# Reshaping a minibinder against a TIGR04076 family protein

The surface our binder covered was a patchwork of short helices and loops on a bacterial TIGR04076 family protein, mixing aromatic rings, exposed backbone and charged side chains. The binder had 63 residues in three helices.

Here was the target: MPYKIEIEIFEGKGGELRKDNGRIIYPRNFEALGICAWMYRGDGEKSYQVGQKFLYPDDTGKICPWLLSSMDPVIQVLRFGGTLGWQYKGTPYEKIINKNGVTTEYVRCIDPASGIVVKVIRTEE

And here was the starting binder: QSMVEFFKQNFDYFVAMGKLLQVKSLYGHFLDFLKDFGDQLTKKEKKEAKKLLKEFKKYIKSQ

Here is the predicted structure of the unmutated complex.
């Protein structure tokens, strides 16, 4: 019954992991980085890349729990068929609002060091 | 503070908040962290990590 939700990294980036001979190096001063830099995955890539997409809830294990918490209220509105009204026309965050179709929302991560904005997308079905 | 201690603090927070999806996400990230950095952890950190893994599994199983 709930609509399908897609999450897209729209803006910002996580931290970069330092490498030595292809091996990622555990930084002992990790608190200087945004939480999302460490929480999304540990495979040695940049934490998040603009355009990267996730499915909710199937891919929530790949999403930092603080980023997930930032967008959770918006996800629930959209997945159960609601809409939020302010369209932000003429800004980079101009939304698509369709009561019975594709609808978008933009959410900024609560972690001030991350700078990440996600696009939360209700797809049909 | 170590990264393992940071994961433990986050675990305790999201468990207290009753946020199962966040705990599951944190668990996945902790597994990824151990995959990438497990051999760079101190002996103390490895011991703490093993204990935290058991806490994650117990909590998730109980839900």
């Amino acid at each position: 019954m709930p609509y399908k939700i897609e999450i897209e990294i729209f803006e910002g980036k996580g931290g970069e992991l330092r490498k030595d001979n292809g091996r990622i190096i555990y930084p002992r001063n990790f608190e200087a980085l945004g939480i999302c830099a460490w929480m999304y995955r540990g495979d040695g890539e940049k934490s998040y890349q603009v355009g990267q997409k996730f499915l909710y809830p199937d891919d929530t294990g790949k999403i930092c729990p603080w980023l997930l918490s930032s967008m959770d209220p918006v996800i629930q509105v959209l997945r159960f068929g609601g809409t939020l009204g302010w369209q932000y026309k003429g800004t980079p965050y101009e939304k698509i609002i369709n009561k019975n179709g594709v609808t978008t929302e933009y959410v900024r991560c609560i972690d001030p060091a991350s700078g990440i904005v996600v696009k939360v997308i209700r797809t049909e079905e | 503070q170590s990264m393992v201690e940071f994961f433990k603090q986050n675990f305790d927070y999201f468990v207290a908040m009753g946020k199962l999806l966040q705990v599951k996400s944190l668990y996945g990230h902790f597994l990824d962290f151990l995959k990438d950095f497990g051999d760079q952890l101190t002996k103390k950190e490895k011991k703490e990590a093993k204990k935290l893994l058991k806490e994650f599994k117990k909590y998730i199983k109980s839900q």

All structures and outcomes were computed, and none was confirmed by experiment. Each round changed the best design so far, our baseline.

## Round 1: F to Y at position 7, G to N at 28, D to N at 32

Binder F7 rested on target M39, G28 had no steady partner, and D32 grazed target Y40, R41 and G42. The variant was predicted to enhance affinity and became the baseline. Y7 made only glancing contact, but N28 and N32 hydrogen-bonded to the target backbone at G61 and R41, respectively, plausibly securing the second helix.

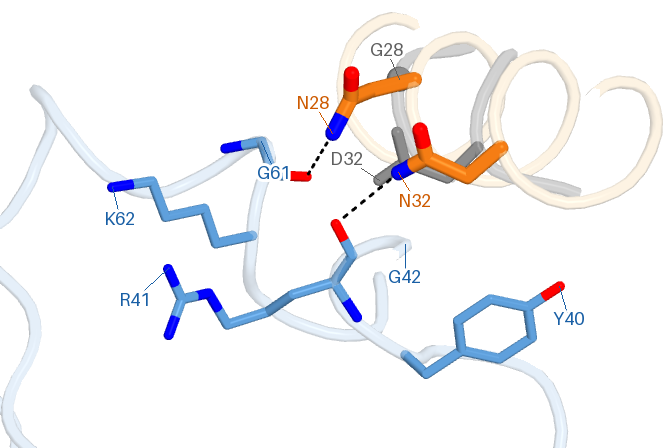
G to N at position 28 and D to N at 32 near target G61 and R41, with old side chains gray, new ones orange and target residues blue. These views use one predicted model apiece and draw its polar contacts as dashes; a bond that most other predictions lack is treated as absent in the text.

## Round 2: S to T at position 2, L to V at 26

Binder S2 brushed target Y26 and F30, while L26 leaned on target P65. The variant's modelled hold was stronger, and both changes stayed. T2 had no lasting contact, but V26 met target W38 as well as P65. Perhaps the smaller side chain let the helix settle closer.

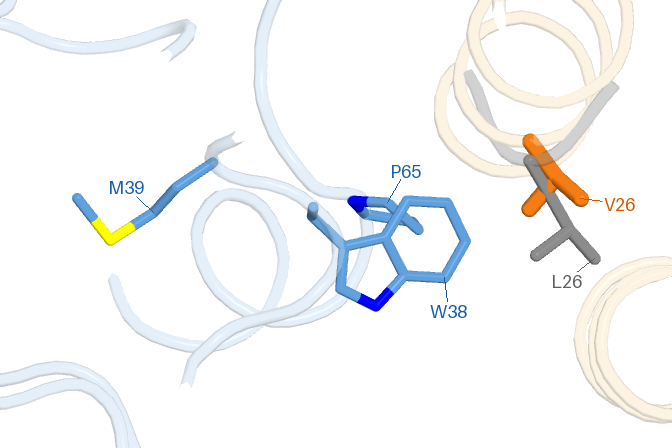
L to V at position 26, beside target W38 and P65.

## Round 3: F to W at position 14, N to L at 28, H to M at 29

Binder F14 touched target P65 and W66, N28 bonded to target G61, and H29 met target W38, K62 and I63. Predicted binding deteriorated sharply against the baseline. W14 kept its partners, but L28 lost the hydrogen bond and M29 retained only W38. Either loss could have mattered.

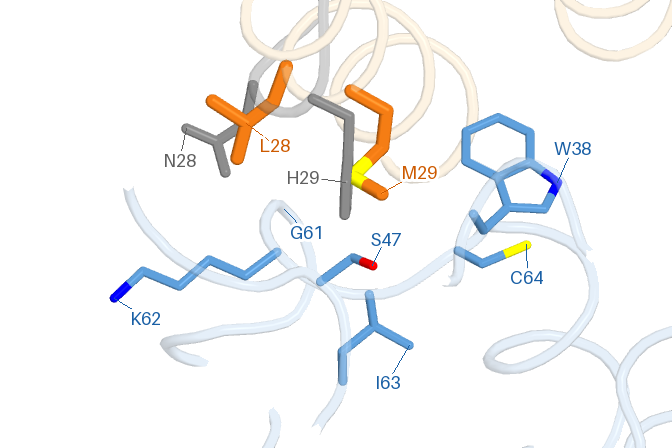
N to L at position 28 and H to M at 29, near target W38, G61 and I63.

## Round 4: M to E at position 3

Binder M3, in the first helix, lay against target Y26 and F30. The prediction placed the variant above the baseline, so it was kept. E3 touched only Y26, and the contacts did not explain the gain.

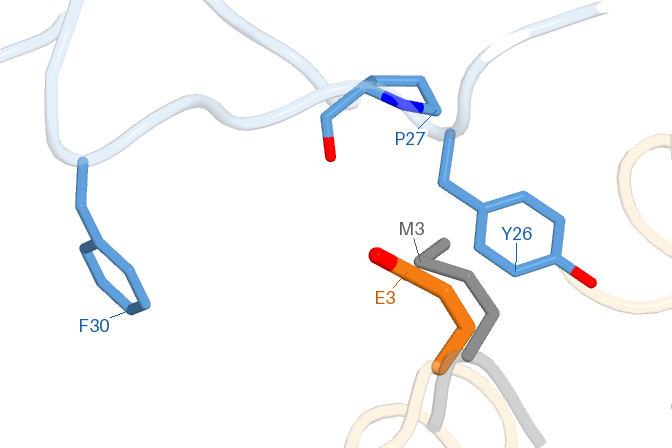
M to E at position 3, beside target Y26 and F30.

## Round 5: F to W at position 6, Q to L at 22, E to W at 45

Binder F6 touched target W38, and E45 had no regular partner. Binder Q22 lay on target P65 and L68 and hydrogen-bonded to S69 and D72. With these changes, affinity was expected to fall steeply. The binder could not be placed reliably, leaving the cause unresolved.

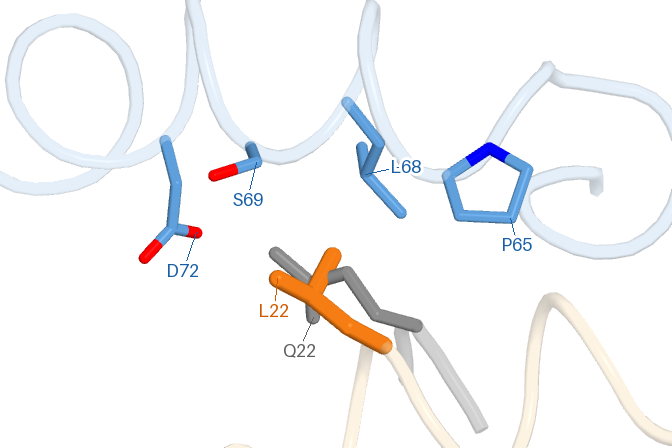
Q to L at position 22, with target P65, L68, S69 and D72.

## Round 6: Y to F at position 7, N to Q at 10

Binder Y7 and N10 both touched target W38, and N10 hydrogen-bonded to target W66. Predicted recognition was poorer, so the baseline stood. Those contacts survived, although binder Q40 lost a backbone bond to target I24. Nothing at the changed positions clearly explained the decline.

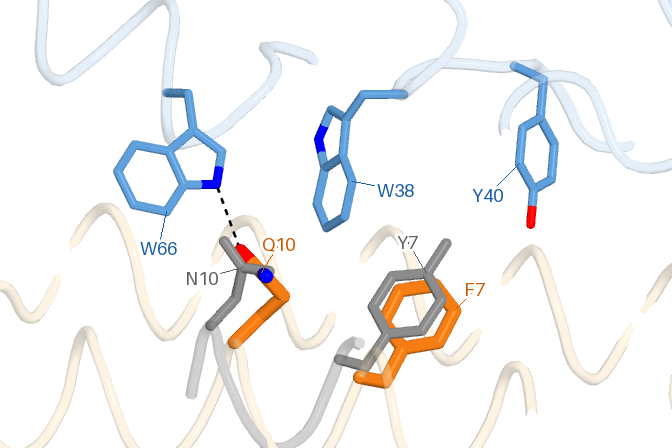
Y to F at position 7 and N to Q at 10, near target W38 and W66.

## Round 7: Q to M at position 22

Binder Q22, in the second helix, offered its amide to target S69 and D72. This single change was predicted to lower affinity greatly. M22 touched target P65, L68, S69 and D72 but made neither hydrogen bond, suggesting that filling the space could not replace polar pairing.

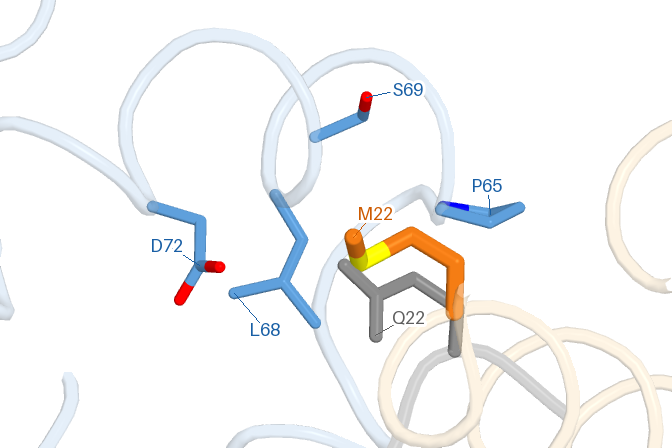
Q to M at position 22, facing target S69 and D72.

## Round 8: N to Q at position 10, H to F at 29, E to K at 55

Binder N10 contacted target W38 and W66. Binder H29 touched target W38 and I63, bonding to the former's backbone, while E55 had no stable contact. The variant's computed hold was stronger, and all three changes went forward.

F29 gave up that bond but spread across target W38, M39 and K62 through P65. Q10 kept the same partners, and K55 found none. Elsewhere, binder M17 reached target W66, and binder N32 and D36 settled against target R41, while some packing on target Y26 and G42 disappeared. The larger, nonpolar ring seemed the likeliest contributor, though it was never tested alone.

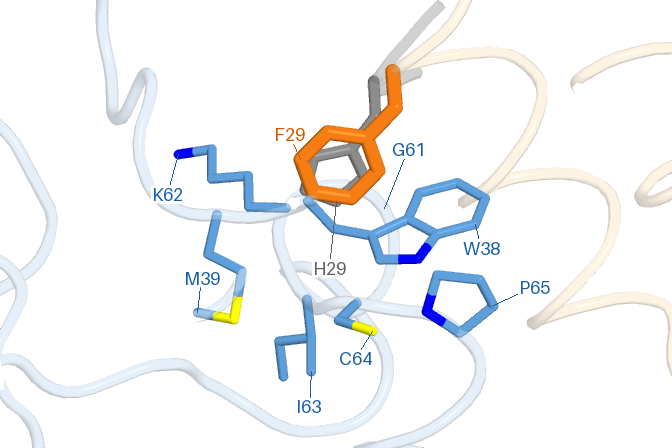
H to F at position 29, among target W38, M39, I63 and P65.

## Round 9: F to Y at position 33

Binder F33 now had no persistent target contact. Predicted binding held about steady, and the baseline stayed. Y33 found no partner either, so its added hydroxyl probably had little to do.

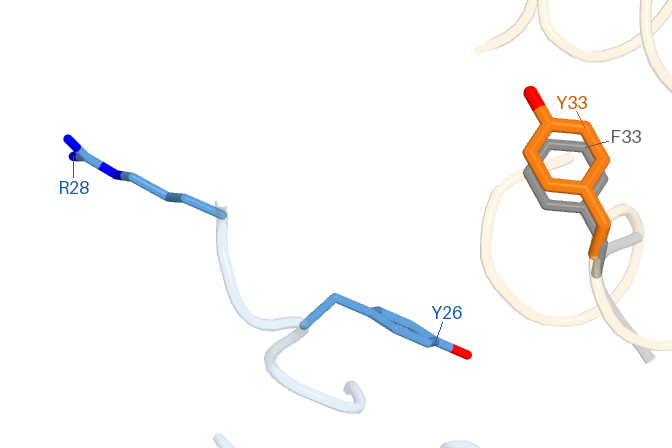
F to Y at position 33, with target Y26 and R28.

## Round 10: E to Q at position 3, F to V at 6, F to M at 29

Binder E3 by now formed a salt bridge with target R28, F6 touched target W38, and F29 covered its broad patch. The prediction put this variant far below the baseline.

The binder shifted. Q3 traded the salt bridge for contact with target Y26, V6 lost its partner, and M29 reached only target A37, W38 and C64. Binder Y7 and Q10 also let go of the target's tryptophans. Removing two rings may have undermined the packing around W38.

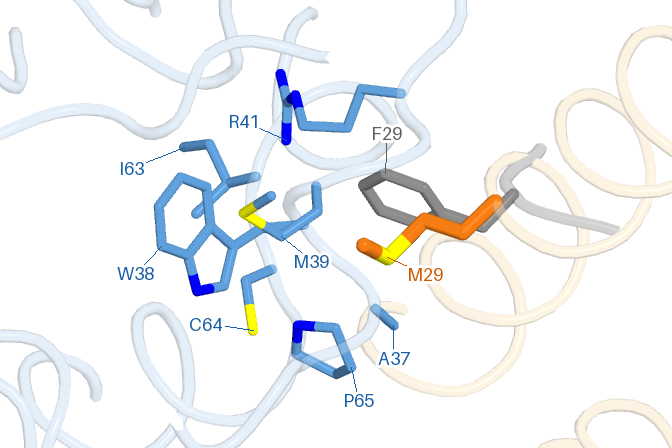
F to M at position 29, near target A37, W38 and C64.

## Round 11: Y to F at position 7, V to Y at 26

Binder Y7 and V26 both touched target W38, with V26 also against P65. A binder carrying both changes was expected to lose much of its affinity. F7 kept its contact, while the new tyrosine left W38 and hydrogen-bonded to target W66. Binder Q10, M17 and L21 lost packing, despite gains around target Y26 and R28. The bulky ring may have crowded the interface, though the change at 7 could have shared the blame.

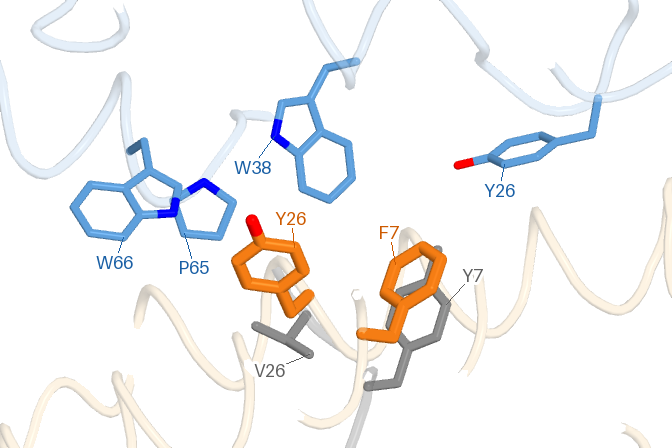
Y to F at position 7 and V to Y at 26, near target W38, P65 and W66.

## Round 12: F to M at position 37, D to Y at 39

Binder F37 lay against target R23 and Y26, and D39 formed a salt bridge with that arginine. Modelled recognition was essentially intact, and the baseline remained. M37 kept Y26, while Y39 leaned on R23, perhaps replacing charge pairing with packing.

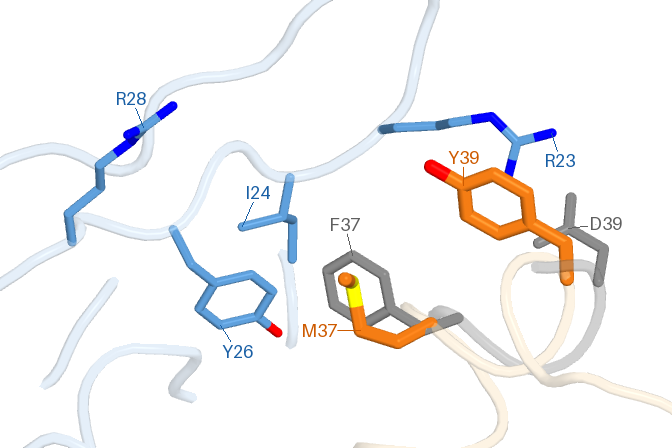
F to M at position 37 and D to Y at 39, beside target R23 and Y26.

## Round 13: Q to M at position 22

In the newer baseline, binder Q22 still hydrogen-bonded to target S69 and D72. The change was predicted to weaken affinity severely. This time no trustworthy placement emerged, so loss of the amide's bonds was only a likely explanation.

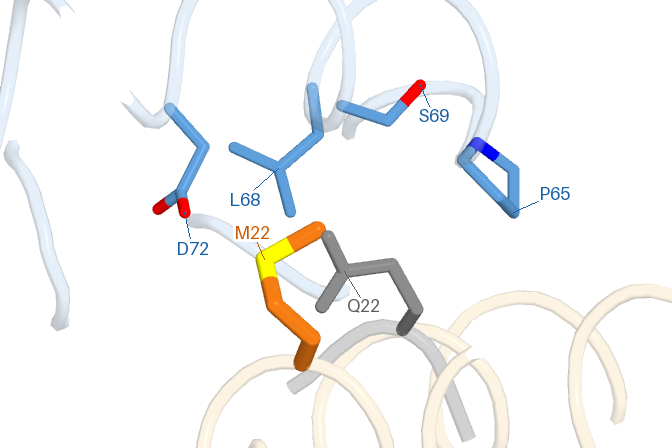
Q to M at position 22, with target P65, L68, S69 and D72.

## Round 14: F to P at position 6, L to K at 21, F to I at 33

Binder F6 touched target W38, L21 rested on target Y56 and P57, and F33 lacked a steady partner. The predicted hold was far weaker, and the binder's position was uncertain. Proline might have disrupted the first helix, or lysine's charge might have suited its nonpolar neighbours poorly.

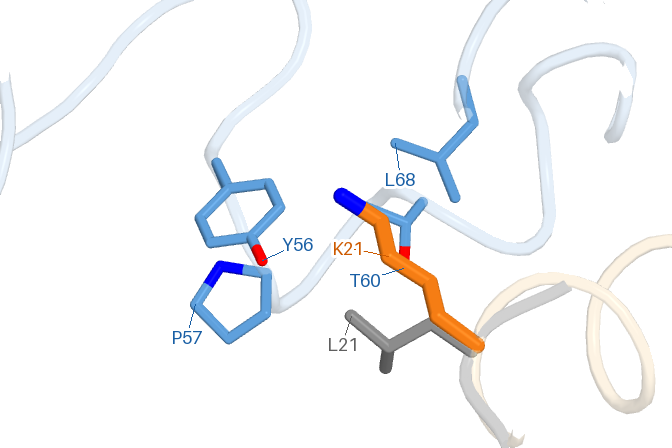
L to K at position 21 near target Y56 and P57, with the variant laid onto the earlier design's pose.

## Round 15: Q to I at position 22

Binder Q22 combined packing on target P65 and L68 with bonds to S69 and D72. Computed binding deteriorated greatly against the baseline. I22 touched the first three without hydrogen bonding, and the binder moved, shedding contacts with target W38 and W66. The amide had probably helped hold the helix in register.

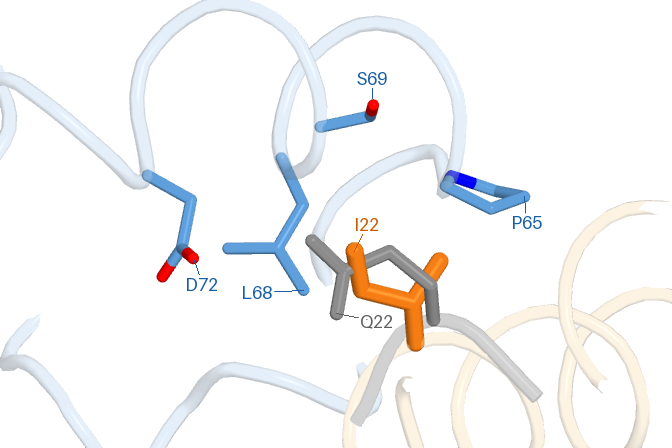
Q to I at position 22, beside target P65, L68, S69 and D72.

## Round 16: Q to I at position 10, L to Y at 21, K to R at 35

Binder Q10 touched target W38 and bonded to W66, L21 met target Y56 and P57, and K35 sat near the like charge of target R41. The calculation placed the variant far below the baseline. I10 merely touched W66, Y21 kept its partners, and R35 had no steady contact. Binder M17, N32 and D36 also lost packing. The missing hydrogen bond was one plausible cause among several.

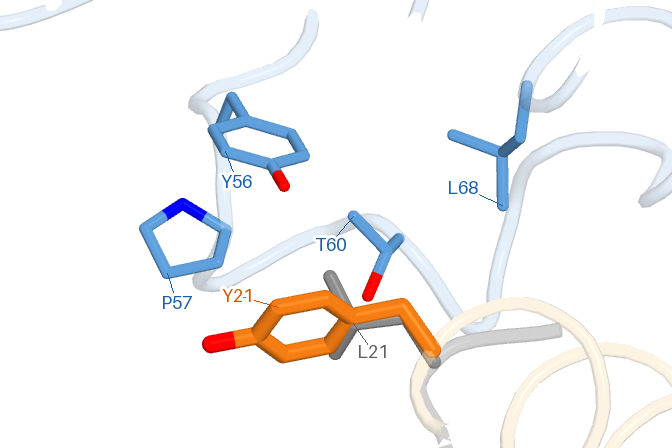
L to Y at position 21, beside target Y56 and P57.

## What the predictions favored

The best design came from round 8 and was predicted to bind far better than the start: QTEVEFYKQQFDYFVAMGKLLQVKSVYNFFLNFLKDFGDQLTKKEKKEAKKLLKKFKKYIKSQ

It carried T2, E3, Y7, Q10, V26, N28, F29, N32 and K55 as its changes.

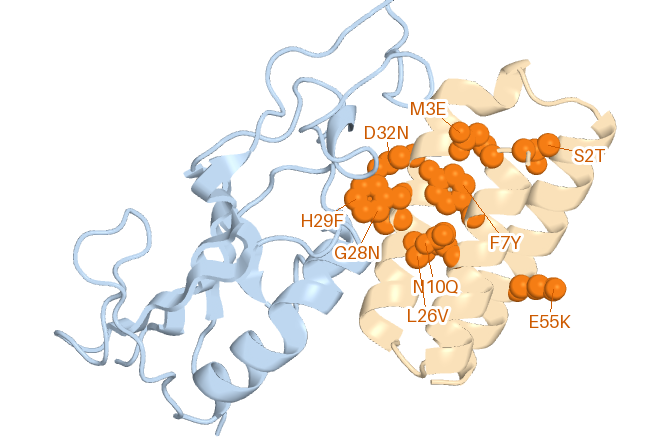
The final complex, with the target pale blue, the binder pale orange and side chains that differ from the start as orange spheres.

The clearest preference was for binder Q22, pairing its amide with target S69 and D72. Evidence elsewhere came mostly from grouped changes. Against target W38, P65 and W66, the predictions favored binder rings at 6, 7, 14 and 29, compact valine at 26 and an amide at 10. Around that core, they favored binder E3, L21 against target Y56 and P57, and asparagines at 28 and 32 near target G61 and R41. Binder positions 33, 37 and 39 tolerated some variation.

The choices to avoid appeared to be a bulky ring at 26, methionine at 29, proline within the first helix and, above all, a nonpolar side chain at 22.